# Designing a minibinder against a Coriobacteriales ATP-binding protein

A methionine sits in the middle of this site, on a helix otherwise rich in acidic side chains. A neighbouring helix offers a hydrophobic patch, and arginines line one edge. The target is an ATP-binding protein from Coriobacteriales, possibly a single domain of it, and the binder is a 63-residue miniprotein.

Target sequence: MSQNVSITVPADPEYARPVRMLAANLAVLAGLSVEDVEDARMVAEEGFVWCCATEPDAVAIEFKVGEGNVAISYAFGPSELAEDDQTSTYAELILSAVCDECSYDEATRTLRLTKSADVADA

Starting binder: SLRRRRAVKEFYYMAKDAVYLYFEGDRGARDRAVELVPEEQVKLFLGIYNHLFNRALKVGMDR

Predicted starting complex, target first:
Amino acid sequence: MSQNVSITVPADPEYARPVRMLAANLAVLAGLSVEDVEDARMVAEEGFVWCCATEPDAVAIEFKVGEGNVAISYAFGPSELAEDDQTSTYAELILSAVCDECSYDEATRTLRLTKSADVADA
Amino acid sequence: SLRRRRAVKEFYYMAKDAVYLYFEGDRGARDRAVELVPEEQVKLFLGIYNHLFNRALKVGMDR
């Protein structure tokens, strides 16, 4: 069972701070380790800035908070994720390296990121 | 691979610290960080560094 928290913010990179702060606090509520909380904070910002690069009017963000798991979904206007600039190149690289799942659904214009507790590391 | 993922994650945090230090006045932080990076991965590290540096130029830097 998971709990949902939703916000909508302007598609302006200056709003990355409230986004990453919320992600970090929700990761704590999910019971993630200090290291995984920092990872959740990082991926939340990278995903948000990537969405902002498509210049939508706003970004609707949903957090699904479970036991040892946080999933973040960014829904933004009709624009596709930018694929040919430096922001998209490194955002994809970093998210792929840190997230347990990172996917983009073109039909719904939704970027979805997942960070789960690293049980094998414990 | 797990080794590549750990390298990218490690370089992200190293780069973030170096960018932060640069804007605090420590202009040598990037070069010192590069000394810790295996030669074959320096290009990857610098790419991540520039990604974060350019963001910091636009929206500022905090921790």

All structures and binding outcomes here are predictions from a modelled interface, not measurements. Each variant is compared with the parent sequence, the best design so far, and its substitutions are carried forward only if it does better. Substitutions are always in the binder, which faces the target mainly through helices 1 and 3.

## Variant 1

With R5→I and Y13→R, the binder is predicted to fall far short of the parent sequence. In the parent, loop residue R5 hydrogen-bonds to the backbone of target A97 and C99. Y13, on helix 1, packs against target M42 and hydrogen-bonds to D39 and the E38 backbone. The variant has no reliable placement, so neither substitution can be blamed alone.

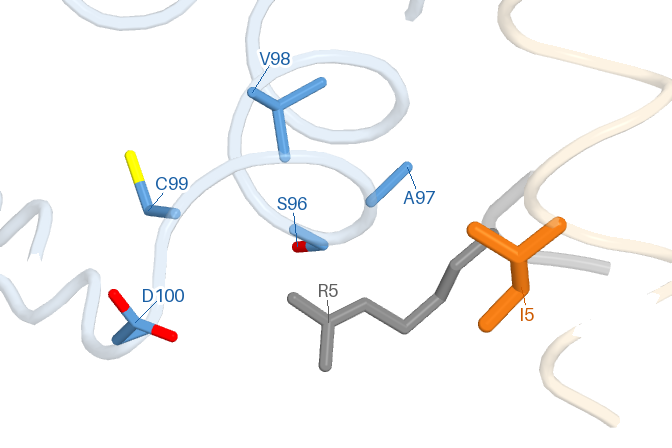
R5→I overlaid on the parent's pose near target A97 and C99, with the old side chain gray, the new one orange and target residues blue. Here and below, any dashes link polar atoms that lie close in one sampled model; the description keeps to bonds found in a majority of the models.

## Variant 2

All told, the R4→K, V8→A, L44→F, I48→L variant is expected to bind much more weakly. No dependable pose emerges. Binder R4 and L44 only graze the target, whereas V8 rests on target L93, I94 and A97, and I48 on Y90. Shrinking or reshaping these branched side chains may spoil the hydrophobic fit.

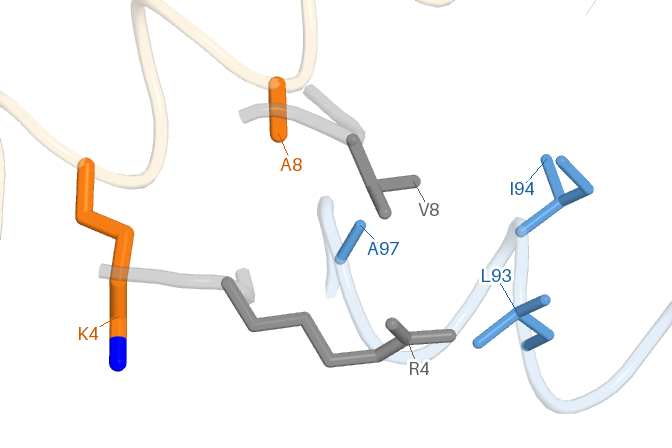
V8→A and R4→K beside target L93, I94 and A97.

## Variant 3

For Y12→Q with R55→A, predicted binding worsens sharply. Binder Y12 normally lies against target M42, E46 and I94 and hydrogen-bonds to E46, while R55, on helix 3, forms salt bridges with target E45 and E46. The pair removes both an aromatic surface and a complementary charge, and the model cannot place the result with confidence.

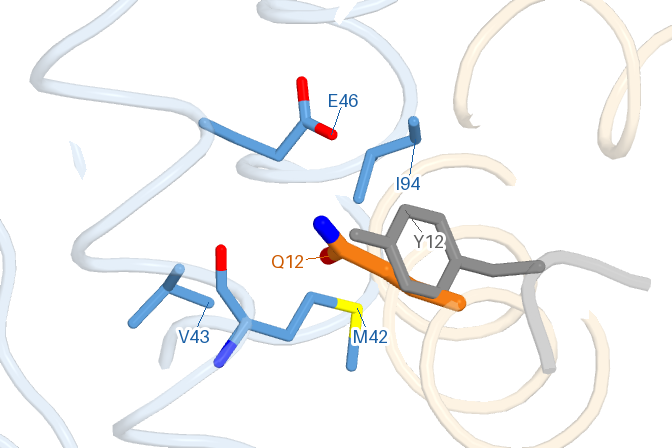
Y12→Q overlaid on the parent's pose near target M42, E46 and I94.

## Variant 4

The R5→W, L52→Y, N54→F, D62→E variant, set against the parent sequence, is a far weaker predicted binder. Its position is uncertain. Aromatic rings replace R5 and helix 3 residues that have little or no target contact. In the binder's terminal loop, D62 forms salt bridges with target R17 and R20; glutamate keeps the charge but changes its reach.

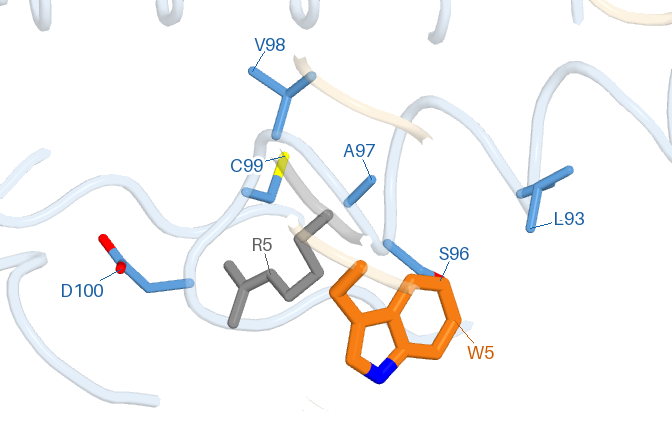
R5→W beside target L93, A97 and C99.

## Variant 5

Combining R5→G, K9→Y and D62→N gives computed binding well below that of the parent sequence. Binder K9, on helix 1, pairs with target E35 and D39 and leans on V98. Neutralizing both K9 and D62 removes salt bridges at opposite ends of the site, which may be why no convincing complex forms.

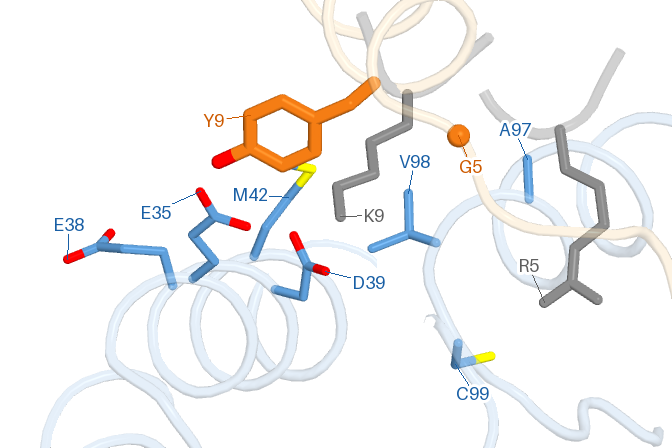
K9→Y and R5→G near target E35, D39, A97 and V98.

## Variant 6

The binder is changed by R27→E, N54→D, L57→A and D62→S, and a large impairment of binding is predicted. The pose is unresolved. Only D62 among these has a steady target contact, so losing its arginine partners is the simplest explanation, although the others could affect the binder's fold or overall charge.

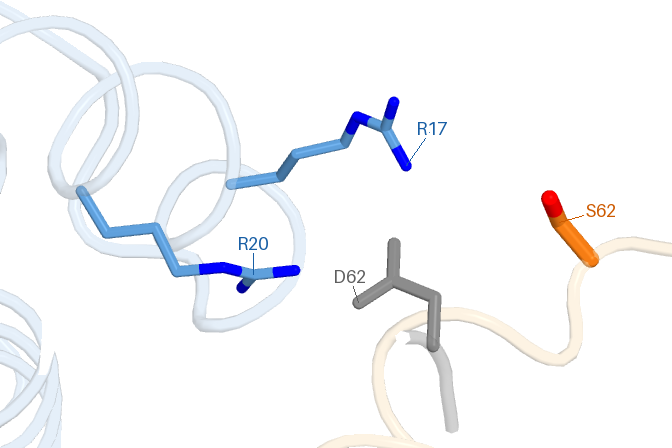
D62→S overlaid on the parent's pose near target R17 and R20.

## Variant 7

The set R5→I, K9→L, Y13→H and R63→D badly underperforms the parent sequence in the model. It yields no trustworthy pose. Leucine cannot replace K9's salt bridges, and histidine has less reach than Y13. Binder R63 hydrogen-bonds to target R41 through its backbone, which aspartate could in principle also do.

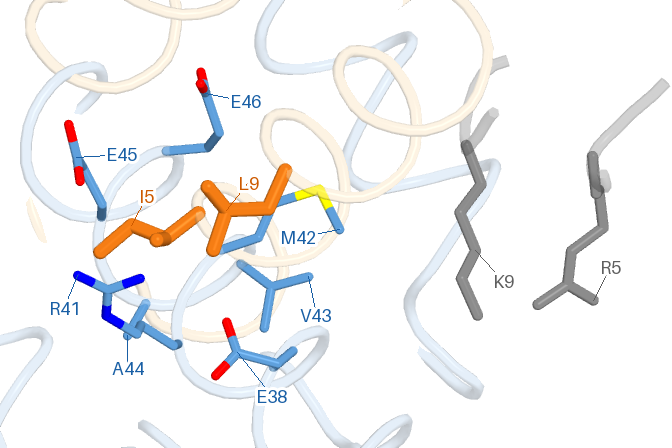
K9→L and R5→I overlaid on the parent's pose, with target E38, R41, M42 and E46 drawn.

## Variant 8

Overall, the R55→N, R63→Y variant is predicted to bind about as well as the parent sequence. Binder N55 only brushes target E46 and V49, and Y63 only brushes R20 and R41. Binder Y12 also loses its hold on target E46, and Y13 its bond to the E38 backbone.

The contacts do not explain the tie, but it suggests that R55's salt bridges are dispensable in this setting, and that Y12→Q may matter more in variant 3. The parent stays.

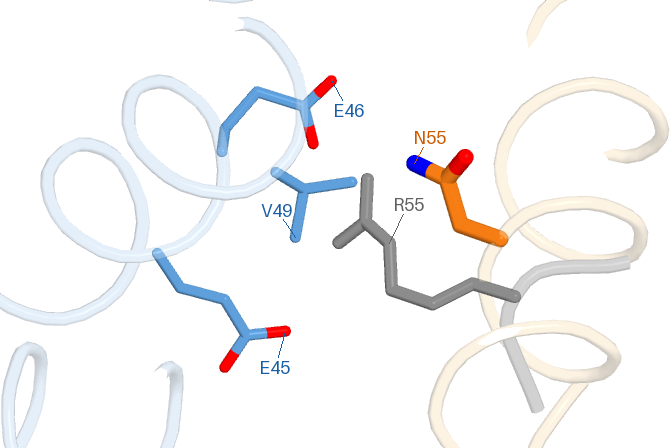
R55→N beside target E45, E46 and V49.

## Variant 9

With R4→Q, Y13→L, L52→F and N54→Y, the predicted verdict is much poorer binding. Binder L13 scarcely reaches target M42 and has no hydroxyl to offer E38 or D39. The new rings on helix 3 gain nothing, Q4 makes no steady contact, and binder H51 slips off target T87. Losing Y13's combination of packing and hydrogen bonding is the likeliest cause.

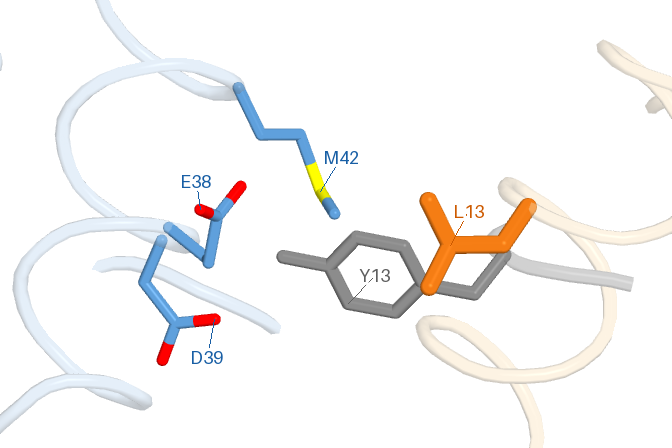
Y13→L beside target E38, D39 and M42.

## Variant 10

The R6→Y, K16→H, R27→E, P38→A variant, compared with the parent sequence, is a stronger predicted binder. On helix 1, K16 sits close to target R41, positive charge against positive charge. H16 is mostly neutral and packs on target M42 instead. That exchange plausibly explains the gain, though it is not isolated; the other substituted residues make no steady target contact.

Binder R5 loses its contacts with target A97 and C99, so these appear optional. All four substitutions enter the parent sequence.

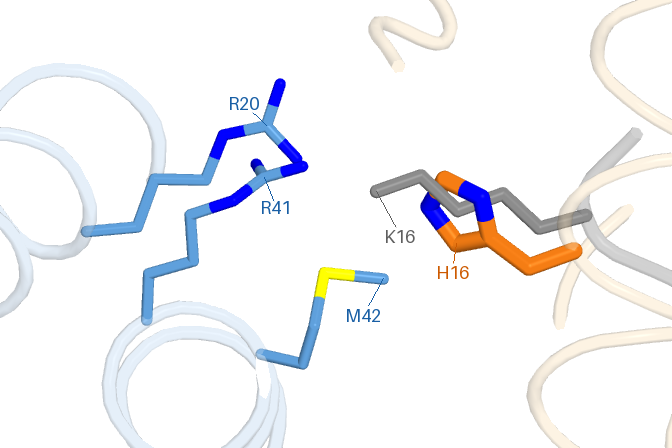
K16→H beside target R20, R41 and M42.

## Variant 11

With V8→A, Y12→F, Y13→W and R55→F, modelled binding drops far below the new parent's. No clear docking arrangement appears. Both binder tyrosines pack on target M42, and Y13 also hydrogen-bonds to D39. The replacements stay aromatic but lose their hydroxyls, while V8 shrinks and R55 loses its charge, so several causes are possible.

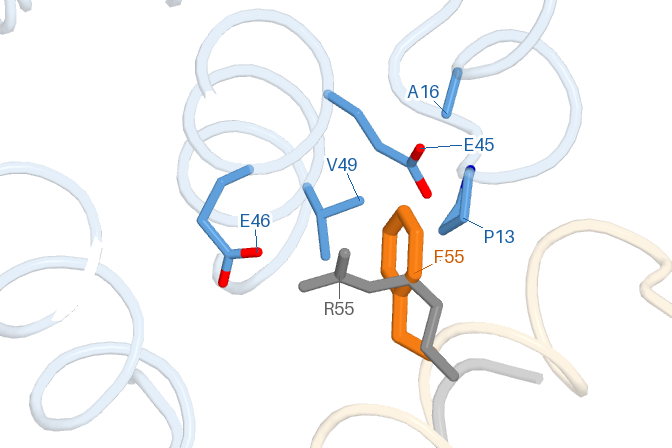
R55→F overlaid on the parent's pose near target E45, E46 and V49.

## Variant 12

Substituting V8→A, I48→L and V59→Y is predicted to bring a severe loss of binding. Binder A8 leaves target L93 and hardly meets A97. L48 spreads from target Y90 onto L93 and I94, while Y59, on helix 3, keeps target P13 but trades E14 for V49 and C52. Binder Y13 loses a bond to the target D39 backbone. Broader contact need not mean a better fit, and the shortened side chain at position 8 is one suspect.

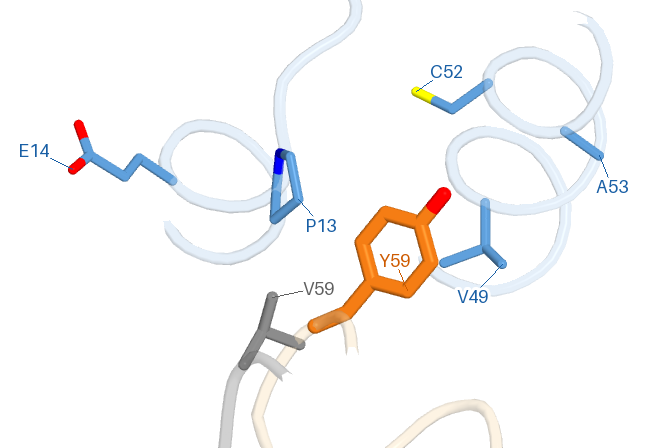
V59→Y beside target P13, E14, V49 and C52.

## Variant 13

The set K9→D, L44→M, G47→I and H51→G is computed to trail the parent sequence by a wide margin. The model finds no settled pose. Aspartate at binder position 9 would face acidic target E35 and D39. On helix 3, glycine removes H51's hydrogen bond to target E46 and its packing on T87 and Y90, while isoleucine adds bulk close to Y90.

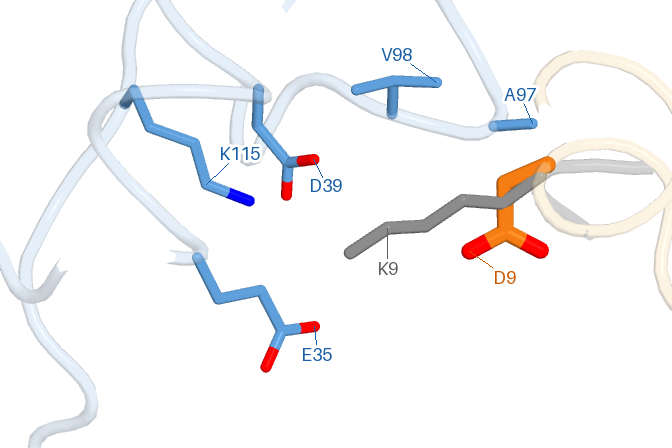
K9→D overlaid on the parent's pose near target E35, D39, V98 and K115.

## Variant 14

All told, the S1→N, A7→S variant is expected to bind more strongly. Both positions lie in the binder's N-terminal loop and have no steady target contact before or after, so the contacts offer no explanation. Both substitutions are carried forward.

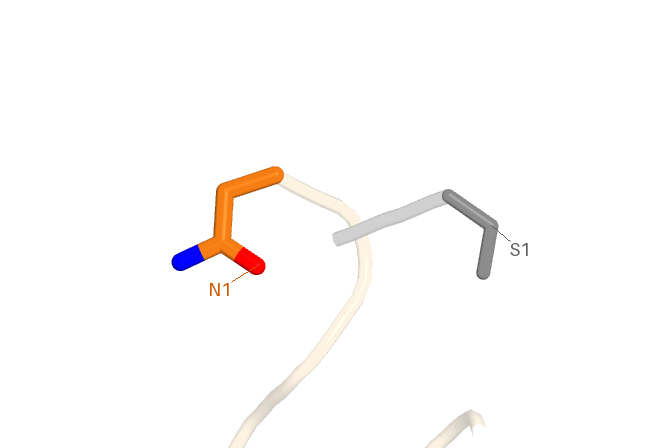
S1→N with the old binder overlaid on the new pose and no target residue close enough to draw.

## Variant 15

For K9→E with D62→N, predicted binding deteriorates greatly. The placement is unreliable. Binder K9 lies near target K115, so reversing its charge might seem attractive, but glutamate would then confront K9's salt-bridge partner, target D39. Asparagine at binder position 62 also gives up the charge that suits target R17 and R20.

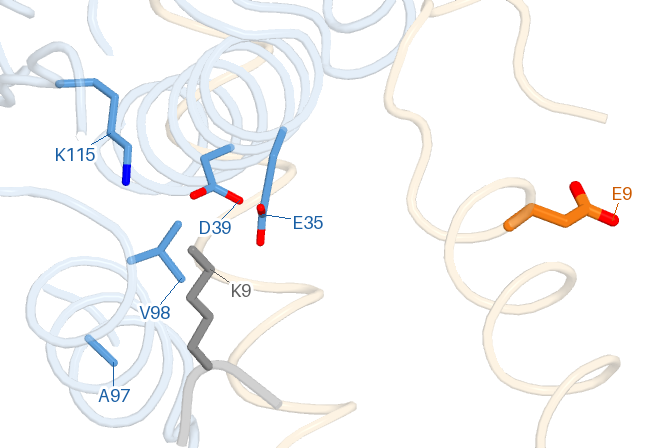
K9→E overlaid on the parent's pose near target E35, D39 and K115.

## Variant 16

The I48→L, R55→Y, D62→T variant, beside the parent sequence, is a much weaker binder in the model. Binder L48 keeps target Y90 and swaps L93 for I94. Y55 packs on target A16, E45 and V49 but forms no salt bridge, and T62 loses steady contact altogether. Since variant 8 tolerates losing R55's charge, the lost D62 pairing is the stronger suspect, though the other changes may contribute.

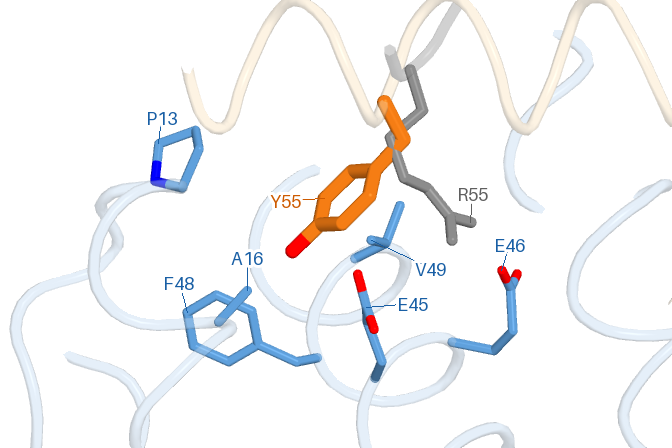
R55→Y beside target A16, E45, E46 and V49.

## Variant 17

With L2→P, D17→E and E24→A, predicted binding surpasses that of the parent sequence. None of these binder positions, in the N-terminal loop and helix 1, touches the target steadily in either design. Glutamate and alanine generally favor helices more than the residues they replace, so a steadier helix 1 is possible, but that is only an inference. All three are kept.

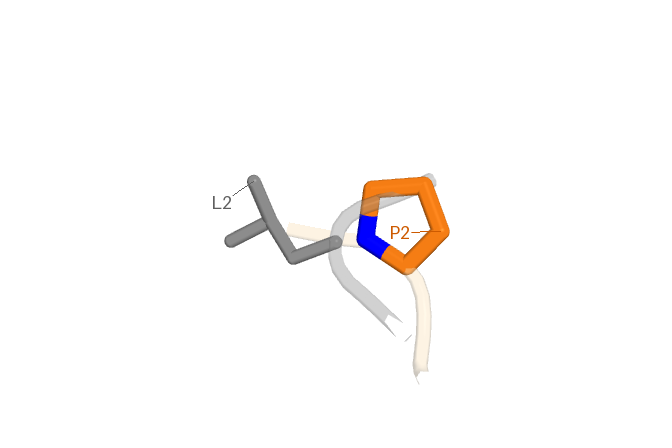
L2→P, with no target residue close enough to draw.

## Variant 18

Helix 3 is changed by G47→S, I48→A, N50→E and H51→Y, and binding is predicted to suffer heavily. Binder Y51 preserves histidine's contacts with target E46, T87 and Y90, but A48 loses L93 and only skims Y90. S47 stays marginal and E50 makes no steady contact. The pose shifts, and binder K9 leaves target V98. A smaller residue at 48 and a larger one at 51 may together reseat the helix.

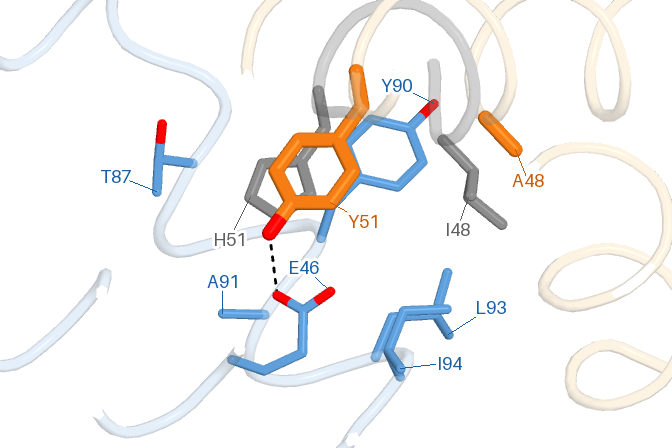
H51→Y and I48→A beside target E46, T87, Y90 and L93.

## Variant 19

The combination H16→V, L52→R and V59→D is modelled as far inferior to the parent sequence. It has no well-defined pose. Valine may not reach target M42 as H16 does, and aspartate would put a negative charge where V59 rests on target P13 and acidic E14. Binder R52 could in principle pair with target E46, but nothing here shows that it does.

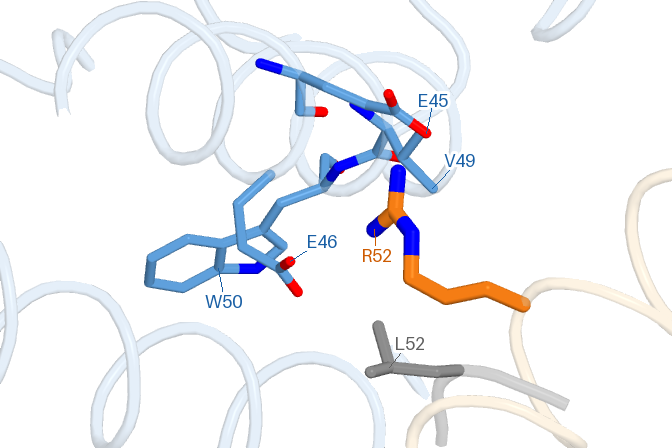
L52→R overlaid on the parent's pose near target E45, E46 and V49.

## What this target wants from a binder

The best design is variant 17, which also carries the substitutions of variants 10 and 14. It is predicted to bind far better than the starting binder, with a confidently modelled interface.

Final binder: NPRRRYSVKEFYYMAHEAVYLYFAGDEGARDRAVELVAEEQVKLFLGIYNHLFNRALKVGMDR

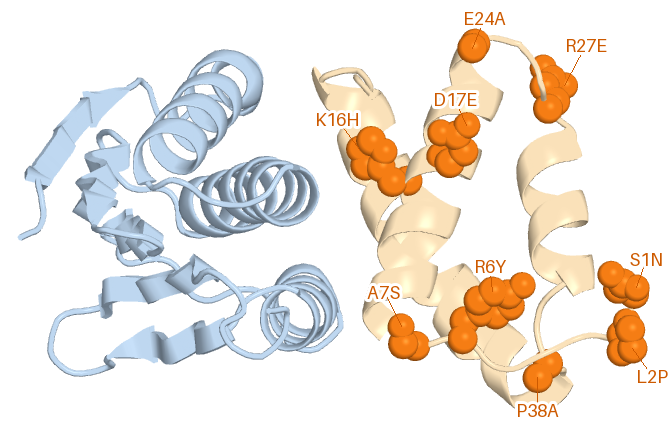
The whole final complex, with the target pale blue, the binder pale orange and side chains that differ from the start as orange spheres.

The predictions favor covering target M42 with rings from helix 1: Y12, which also reaches target I94 and V98; Y13, which hydrogen-bonds to target D39; and a largely neutral H16 in place of a lysine near target R41. They favor branched hydrophobic residues alongside, with binder V8 on target L93 and A97, I48 on Y90 and L93, and V59 on P13 and E14. Binder H51 links target E46 to T87 and Y90.

Complementary charges are favored at the edges: binder K9 for target E35 and D39, and binder D62 for target R17 and R20. Every variant altering either fares far worse in the model, though always with other substitutions present. Binder R55 pairs with target E45 and E46 but appears more negotiable, as do positions 5 and 63.

The predictions argue against an acid at binder position 9 or 59, against shrinking V8 or I48, and against replacing either central tyrosine. Positions away from the interface deserve attention, since they also yield predicted gains. Because no substitution is tested alone, each of these preferences remains an inference.